Shaping a nanobody against the addiction module toxin RelE

A phenylalanine juts from a helix of the addiction module toxin RelE, offering a broad, oily ring among charged neighbours. Our starting nanobody sits over this ring.

Target sequence: MRKIIFYCLENGECPVRNFLDSLSSKQVEKVFFVLDLIENFDLVPSKFFKKLGATDDIWEVRIQYGNDIFRLLGFFDGNDLIVLNHAFTKKTQKTPDKEIKTAERRKKDYSTNTKRRLS

Starting nanobody: DVQLVESGGGSVQAGGSLRLSCAASGKFKRAEPIGWFRQAPGKEREGVAAGMLQEMSSYYADSVKGRFTVSLDNAENTVYLQMNSLKPEDTALYYCAAIYSSDHDSMSIRWHHYWGQGTQVTVSS

Structure prediction before any mutation:
């Protein structure tokens, strides 16, 4: 089974957690429902979880609640650990390049400092 | 604080049906979001079905699609798993779990699963 963790900066702030704290309780319930599907179901439909092409192996968690569309970006650390490191509200059908670049930068930072950032 | 009690397991011939129940009490006065999971001997636990039932959304493992159905009785705070066309490979210990989220002071990033003791389903060929 897979495990999901949230990437945290050296100062202890976690971008995905901060984003989730800005959402309503019902929105967060939907996010956690999708995360549970990813952790616990062998095959996860691409409507919920998809590898983004032409990226440094960035994966996208895809959540919709009513008219709100949320995306959480991250990457695999090995086979079964998923590190989510960026989150945003999506306003277009295609994920903007700046969001991908943010996730890629944080992935590189995570890989450089793995033993200091895993808790 | 939270108790989930599965019931309805038993032995059945291949092709038969069973209906599992998951009754929730305590802090989880609504059984939503909810998941059904199973573990066969020597295998990892796997997700079987999950739902946000007030949104009328249900998701099923490919191995059970079309055979299993999740439903909710809000008045009884009970979630059901209707299992039809059972196969020997469905033999497992079945669990329900509540998917819990914190309301506001989100010091923990992780949500919690609260598990029952499980109910055994045995399907003979």
């Amino acid at each position: 089974m897979r495990k999901i963790i949230f990437y945290c900066l050296e100062n202890g702030e976690c971008p995905v957690r901060n984003f989730l704290d800005s959402l309503s309780s019902k929105q967060v319930e939907k996010v956690f429902f999708v995360l549970d599907l990813i952790e616990n179901f062998d095959l996860v439909p691409s409507k919920f979880f998809k590898k983004l092409g032409a990226t440094d192996d960035i994966w996208e968690v895809r959540i919709q609640y009513g008219n709100d569309i949320f995306r959480l970006l991250g990457f695999f650390d090995g086979n079964d650990l998923i590190v989510l490191n960026h989150a945003f509200t999506k306003k277009t059908q295609k994920t903007p390049d700046k969001e991908i670049k943010t996730a890629e930068r944080r992935k590189k930072d995570y890989s450089t400092n793995t033993k200091r950032r895993l808790s | 604080d939270v108790q989930l009690v599965e019931s309805g397991g038993g032995s059945v011939q291949a092709g038969g049906s069973l209906r599992l129940s998951c009754a929730a009490s305590g802090k989880f006065k609504r059984a939503e979001p909810i998941g059904w999971f199973r573990q066969a001997p020597g295998k990892e636990r796997e997700g079987v079905a999950a739902g946000m039932l007030q949104e009328m959304s249900s998701y099923y493992a490919d191995s059970v699609k079309g055979r299993f159905t999740v439903s909710l009785d809000n008045a009884e705070n009970t979630v059901y798993l209707q299992m039809n066309s059972l196969k020997p490979e469905d033999t497992a210990l079945y669990y329900c779990a509540a998917i819990y989220s914190s309301d506001h002071d989100s010091m923990s990033i992780r949500w919690h699963h609260y598990w029952g003791q499980g109910t055994q389903v045995t399907v003979s060929s």

Residues are numbered sequentially along each chain, not by an antibody scheme. The ring is target F33, met by the binder's CDR1 and CDR2 loops, while CDR3 reaches target F32, D36 and E39. All structures and outcomes here come from comparing computed models of the interface, not from measurement. Each round edits the current lead, initially the starting nanobody.

Round 1 tries L53V/W111R, and the ranking hardly moves. Binder position 53 makes no lasting contact in either form. In CDR3, W111 lies against target F32, L35, D36 and E39; arginine keeps F32, loses L35 and forms salt bridges with the acids. Charge pairing may offset the lost packing. Neither edit is kept.

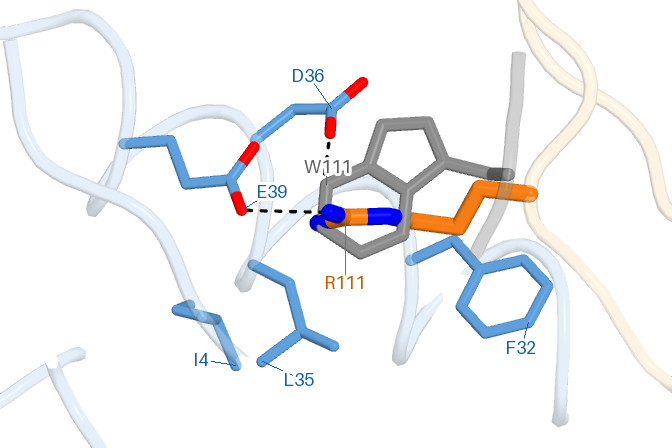
W111R near target F32, L35, D36 and E39, with the old side chain gray, the new one orange and target residues blue. Throughout, dashed lines are the polar contacts of just the one model drawn; the discussion ignores those that don't recur across predictions.

In round 2, M52V/Y59F/S101G ranks worse and is dropped. In the current lead, binder M52 and Y59 both cover target F33, and binder S101 touches target F32. Every edit trims a contacting side chain, but the variant cannot be placed reliably, so its contacts offer no explanation.

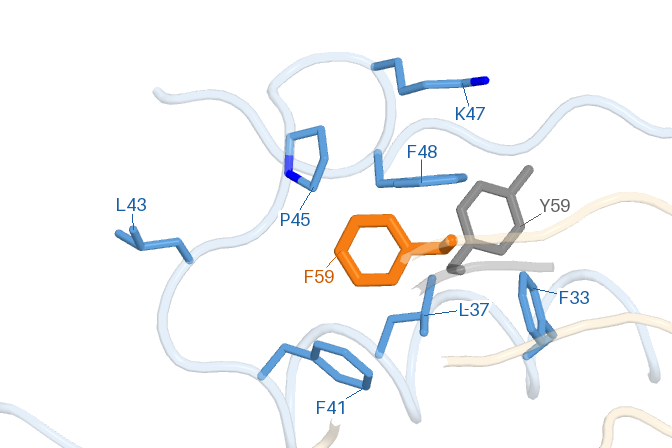
Y59F among target F33, L37, P45 and F48.

Round 3 brings D103R/H113K, which is predicted to improve binding greatly. Binder D103 has no stable partner, whereas arginine hydrogen bonds to the backbone of target D21 and L23. At binder position 113, lysine turns a hydrogen bond with target D36 into a salt bridge. The pose also shifts, bringing binder I34 onto target F33 and binder S101 to target S25. Either CDR3 edit could drive the gain, and both enter the current lead.

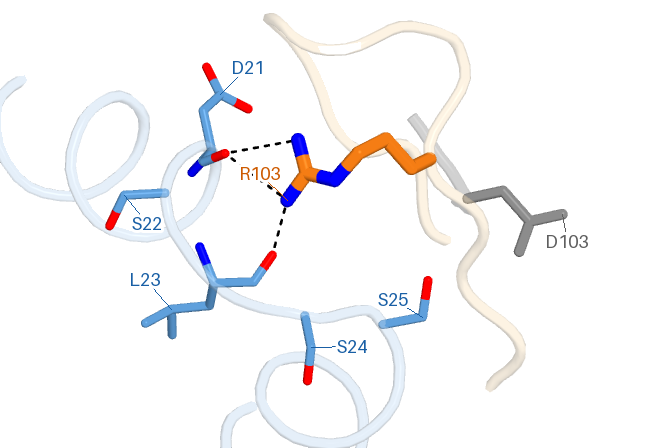
D103R beside the target stretch from D21 to S25.

G51L/M107G/S108R, in round 4, is predicted to stabilize the complex, and all are carried forward. Binder positions 51 and 107 only graze the target before and after. In CDR3, S108 scarcely reaches target D21, but arginine forms a salt bridge with it and a hydrogen bond with target N18. These plausibly outweigh repulsion from nearby target R17, although the arginine is not tested alone.

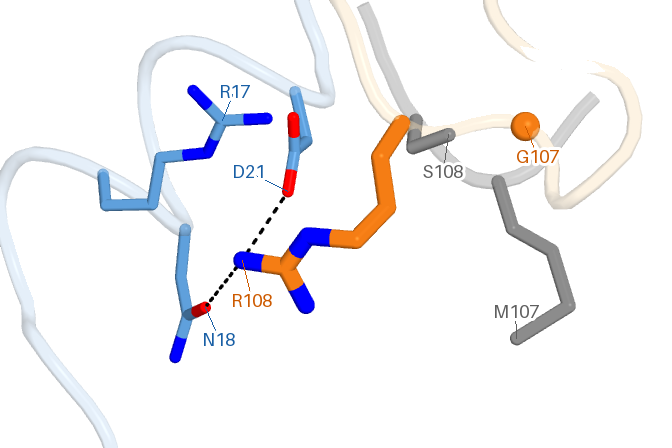
S108R and M107G with target R17, N18 and D21.

Round 5, E55D/Y59W, leaves predicted binding about level and is not kept. In CDR2, the shorter aspartate gives up a salt bridge to target K47. Tryptophan retains target P45 and F48 and reaches F33, but loses L37 and the tyrosine's hydrogen bond to K47. With binder Q54 gaining a hydrogen bond to target K30, the changes may cancel.

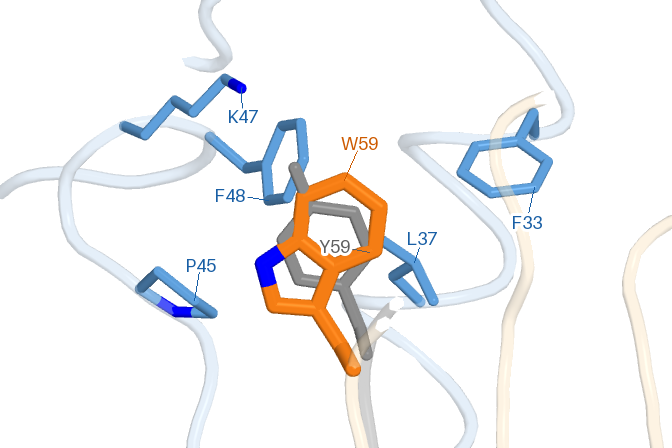
Y59W with target F33, L37, P45, K47 and F48.

Round 6 tests P33L/I109L, which ranks far worse and is discarded. Binder P33, in CDR1, only brushes target F33, while binder I109 nestles among target L20, D21, S25 and V28. No trustworthy pose emerges for the variant. Losing proline's rigidity may disturb CDR1, or leucine may fit poorly in CDR3.

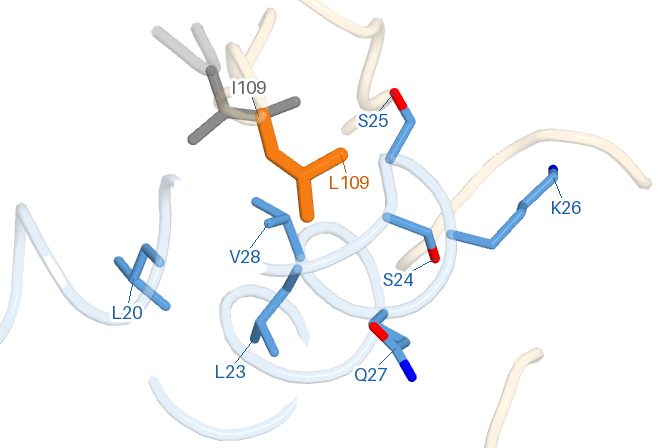
I109L laid onto the earlier design's pose, near target L20, S25 and V28.

With R108K/I109V in round 7, the ranking is essentially unchanged, and the current lead stays. Lysine still touches target D21 but loses the salt bridge and the bond to N18, while escaping the like charge of R17. Valine preserves the backbone hydrogen bonds to target R17 and D21 and all the packing except that with S25. It branches close to the backbone as isoleucine does, which may explain the tolerance.

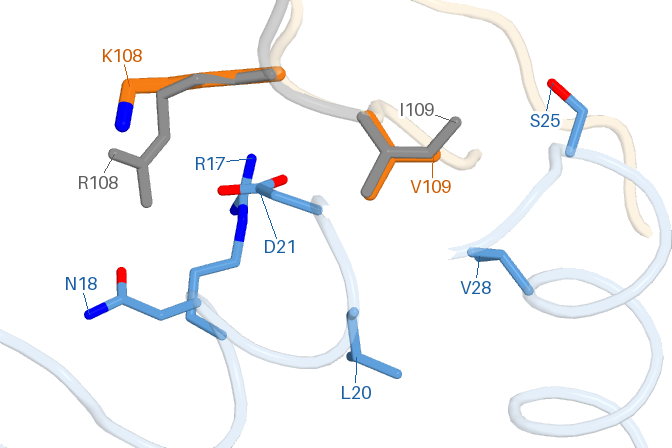
I109V and R108K with target R17, N18, L20, D21 and V28.

Round 8 makes S101N/G107L, a pair expected to hurt badly. Binder S101 hydrogen bonds to target E29 and the backbone of S25; asparagine keeps only a glancing contact with S25. Binder R103 also loses its bond to target D21. Since binder position 107 remains marginal, a poor fit at 101 seems likelier, though replacing glycine could strain the loop. Both edits are dropped.

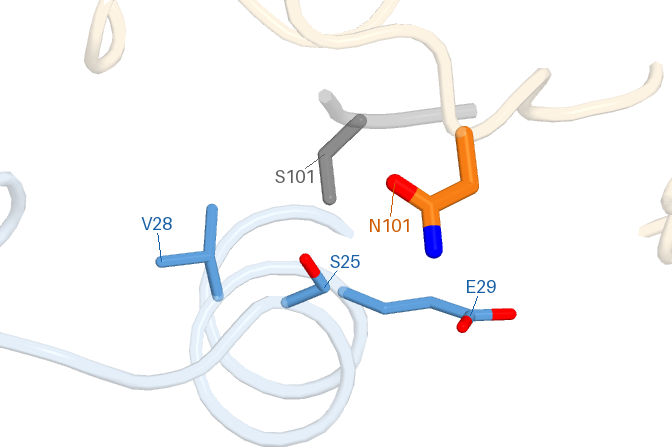
S101N against target S25, V28 and E29.

In round 9, E32H/I109T is predicted to impair binding and is set aside. In CDR1, histidine replaces a like-charge approach to target E29 with a hydrogen bond, which looks favorable. Threonine, however, loses packing with target L20, D21 and S25 and the backbone bond to R17. It is shaped much like valine, so its polarity is a plausible culprit.

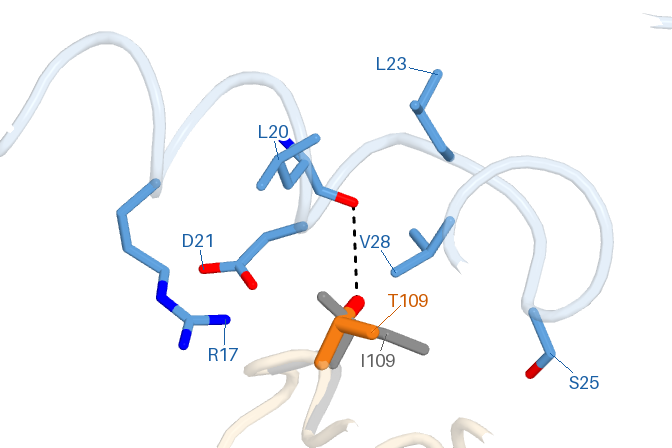
I109T with target R17, L20, D21, S25 and V28.

Round 10 introduces M52L/Q54S, which ranks better and becomes the current lead. In CDR2, leucine touches the same target K30, F33 and F48 as methionine. Serine gives up glutamine's contact with target Y65 and just skims K30. The contacts do not explain the gain; perhaps the less flexible leucine is easier to hold in place.

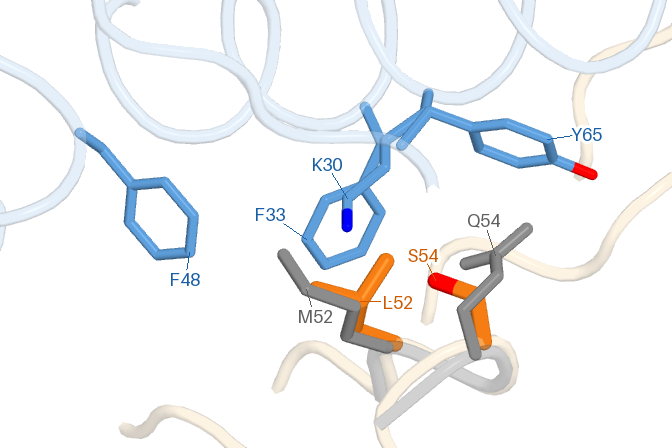
M52L and Q54S near target K30, F33, F48 and Y65.

I34L/I109L/K113N, in round 11, is predicted to destabilize the complex severely and is not adopted. Binder L34 falls away from target F33, and neutral N113 cannot keep the salt bridge with target D36. Binder L109 retains most of its contacts, though neighbouring R108 loses target D21. The damage may well be shared among the edits.

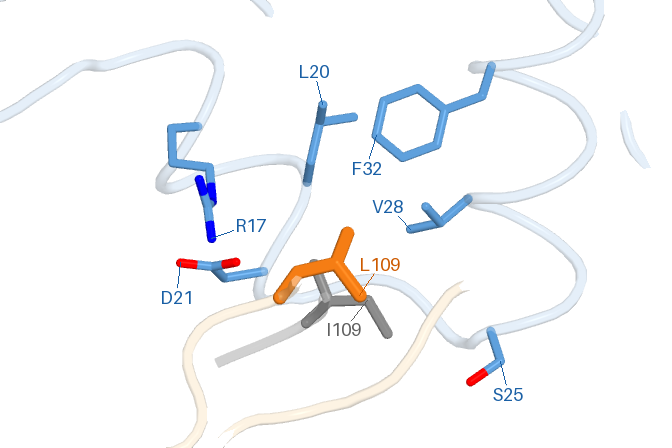
I109L among target R17, L20, D21, S25 and V28.

Round 12 tries L51D/S101N, which ranks worse, so the current lead stands. This time asparagine hydrogen bonds to target S25, but it again loses E29. Binder position 51 still only skirts target F33, yet now brings a charge near that ring, and adjacent binder L52 loses target F48. Either edit may contribute.

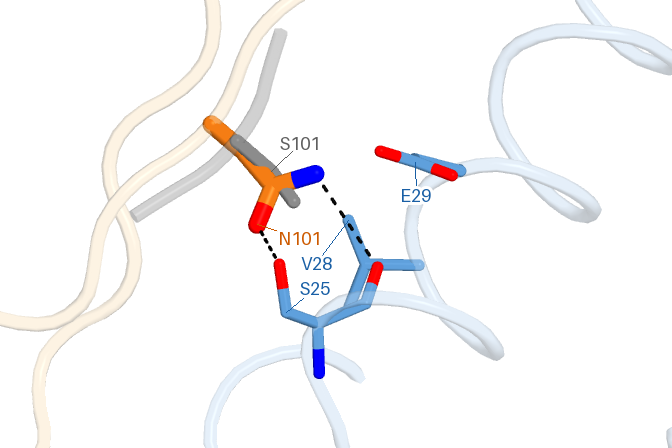
S101N beside target S25, V28 and E29.

In round 13, S101G/G107S is expected to hurt and is left behind. Glycine has no hydroxyl, and the hydrogen bonds to target S25 and E29 vanish. Binder S107 adds no firm contact, while binder R108 loses its salt bridge to target D21. Together with the asparagine variants, this suggests that position 101 needs to be both small and able to hydrogen bond.

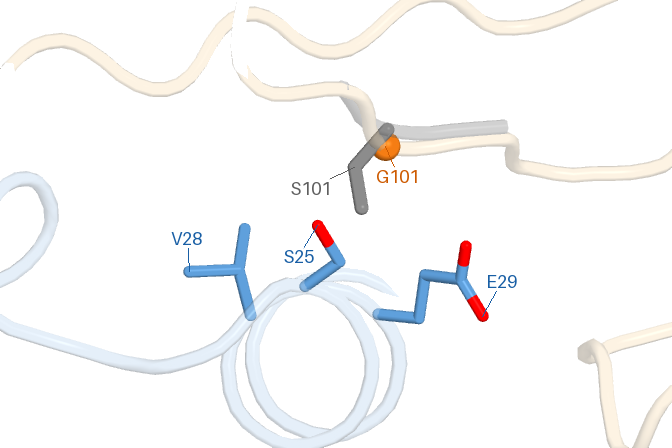
S101G with target S25, V28 and E29.

Round 14 combines L51F/L52P/Y59I and is predicted to impair binding. Binder F51 stays peripheral despite its size. Proline abandons leucine's contacts with target K30, F33 and F48, and isoleucine exchanges target L37 for F41. Binder E55 loses its salt bridges to target K30 and K47, consistent with a distorted CDR2. None of the edits is kept.

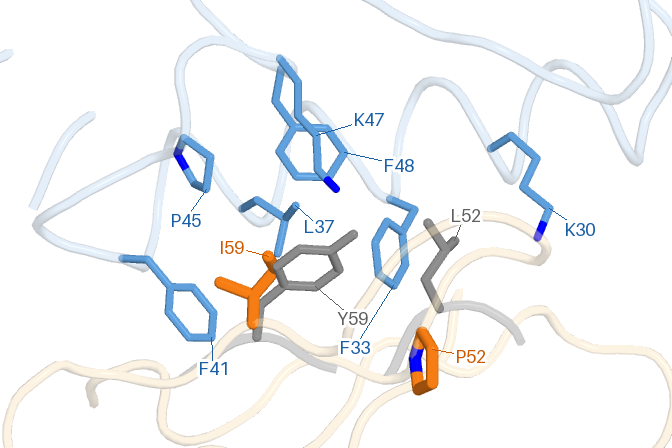
Y59I and L52P with target K30, F33, L37, F41 and F48.

P33L/K113W, in round 15, ranks far worse and is rejected. Tryptophan removes the charge that pairs with target D36, but the pose is too uncertain to read new contacts. Both variants carrying P33L share this uncertainty, hinting that binder P33 supports the loop even without a lasting target contact.

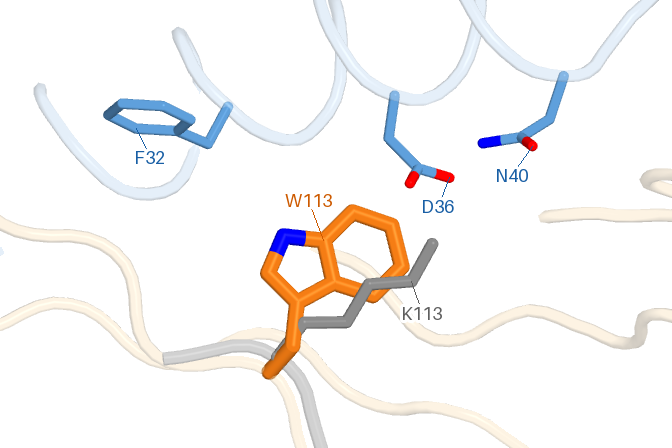
K113W laid onto the earlier design's pose, near target F32, D36 and N40.

Round 16 tests E32Y/K113W, which is predicted to destabilize the complex and is not retained. Tyrosine rests against target E29 but forfeits glutamate's salt bridge to target K26. Tryptophan likewise lies against target D36 without pairing with its charge. Aromatic bulk seems a poor substitute for these ion pairs.

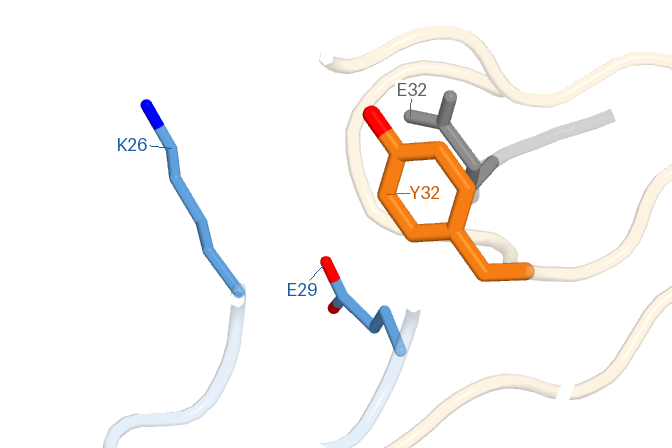
E32Y beside target K26 and E29.

The best design overall comes from round 10 and carries G51L/M52L/Q54S/D103R/M107G/S108R/H113K. It ranks far better than the start, and its interface is predicted with confidence.

Final nanobody: DVQLVESGGGSVQAGGSLRLSCAASGKFKRAEPIGWFRQAPGKEREGVAALLLSEMSSYYADSVKGRFTVSLDNAENTVYLQMNSLKPEDTALYYCAAIYSSRHDSGRIRWHKYWGQGTQVTVSS

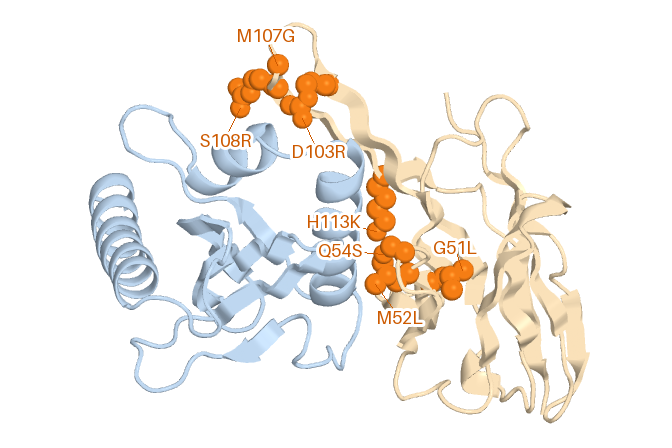
The whole final complex, with the target pale blue, the binder pale orange and side chains that differ from the start as orange spheres.

Against RelE, the predictions favor a hydrophobic centre flanked by matched charges, although no edit is tested alone. Binder I34, A50, L52 and Y59 supply nonpolar and aromatic cover for target F33, L37, F41 and F48. Binder W111 lies against target F32, and position 109 suits isoleucine or valine beside target L20 and V28.

Around that centre, the models prefer long, positive binder side chains: R103 for the target backbone at D21 and L23, K113 for target D36, and arginine or lysine at 108 for target D21. Binder E32 and E55 answer the target's lysines, and a small serine at binder 101 bonds to target S25 and E29. In the binder, the predictions argue against resizing that serine, making 109 polar, removing the charge at 113, putting proline at 52, or placing leucine at 33, 34 or 109.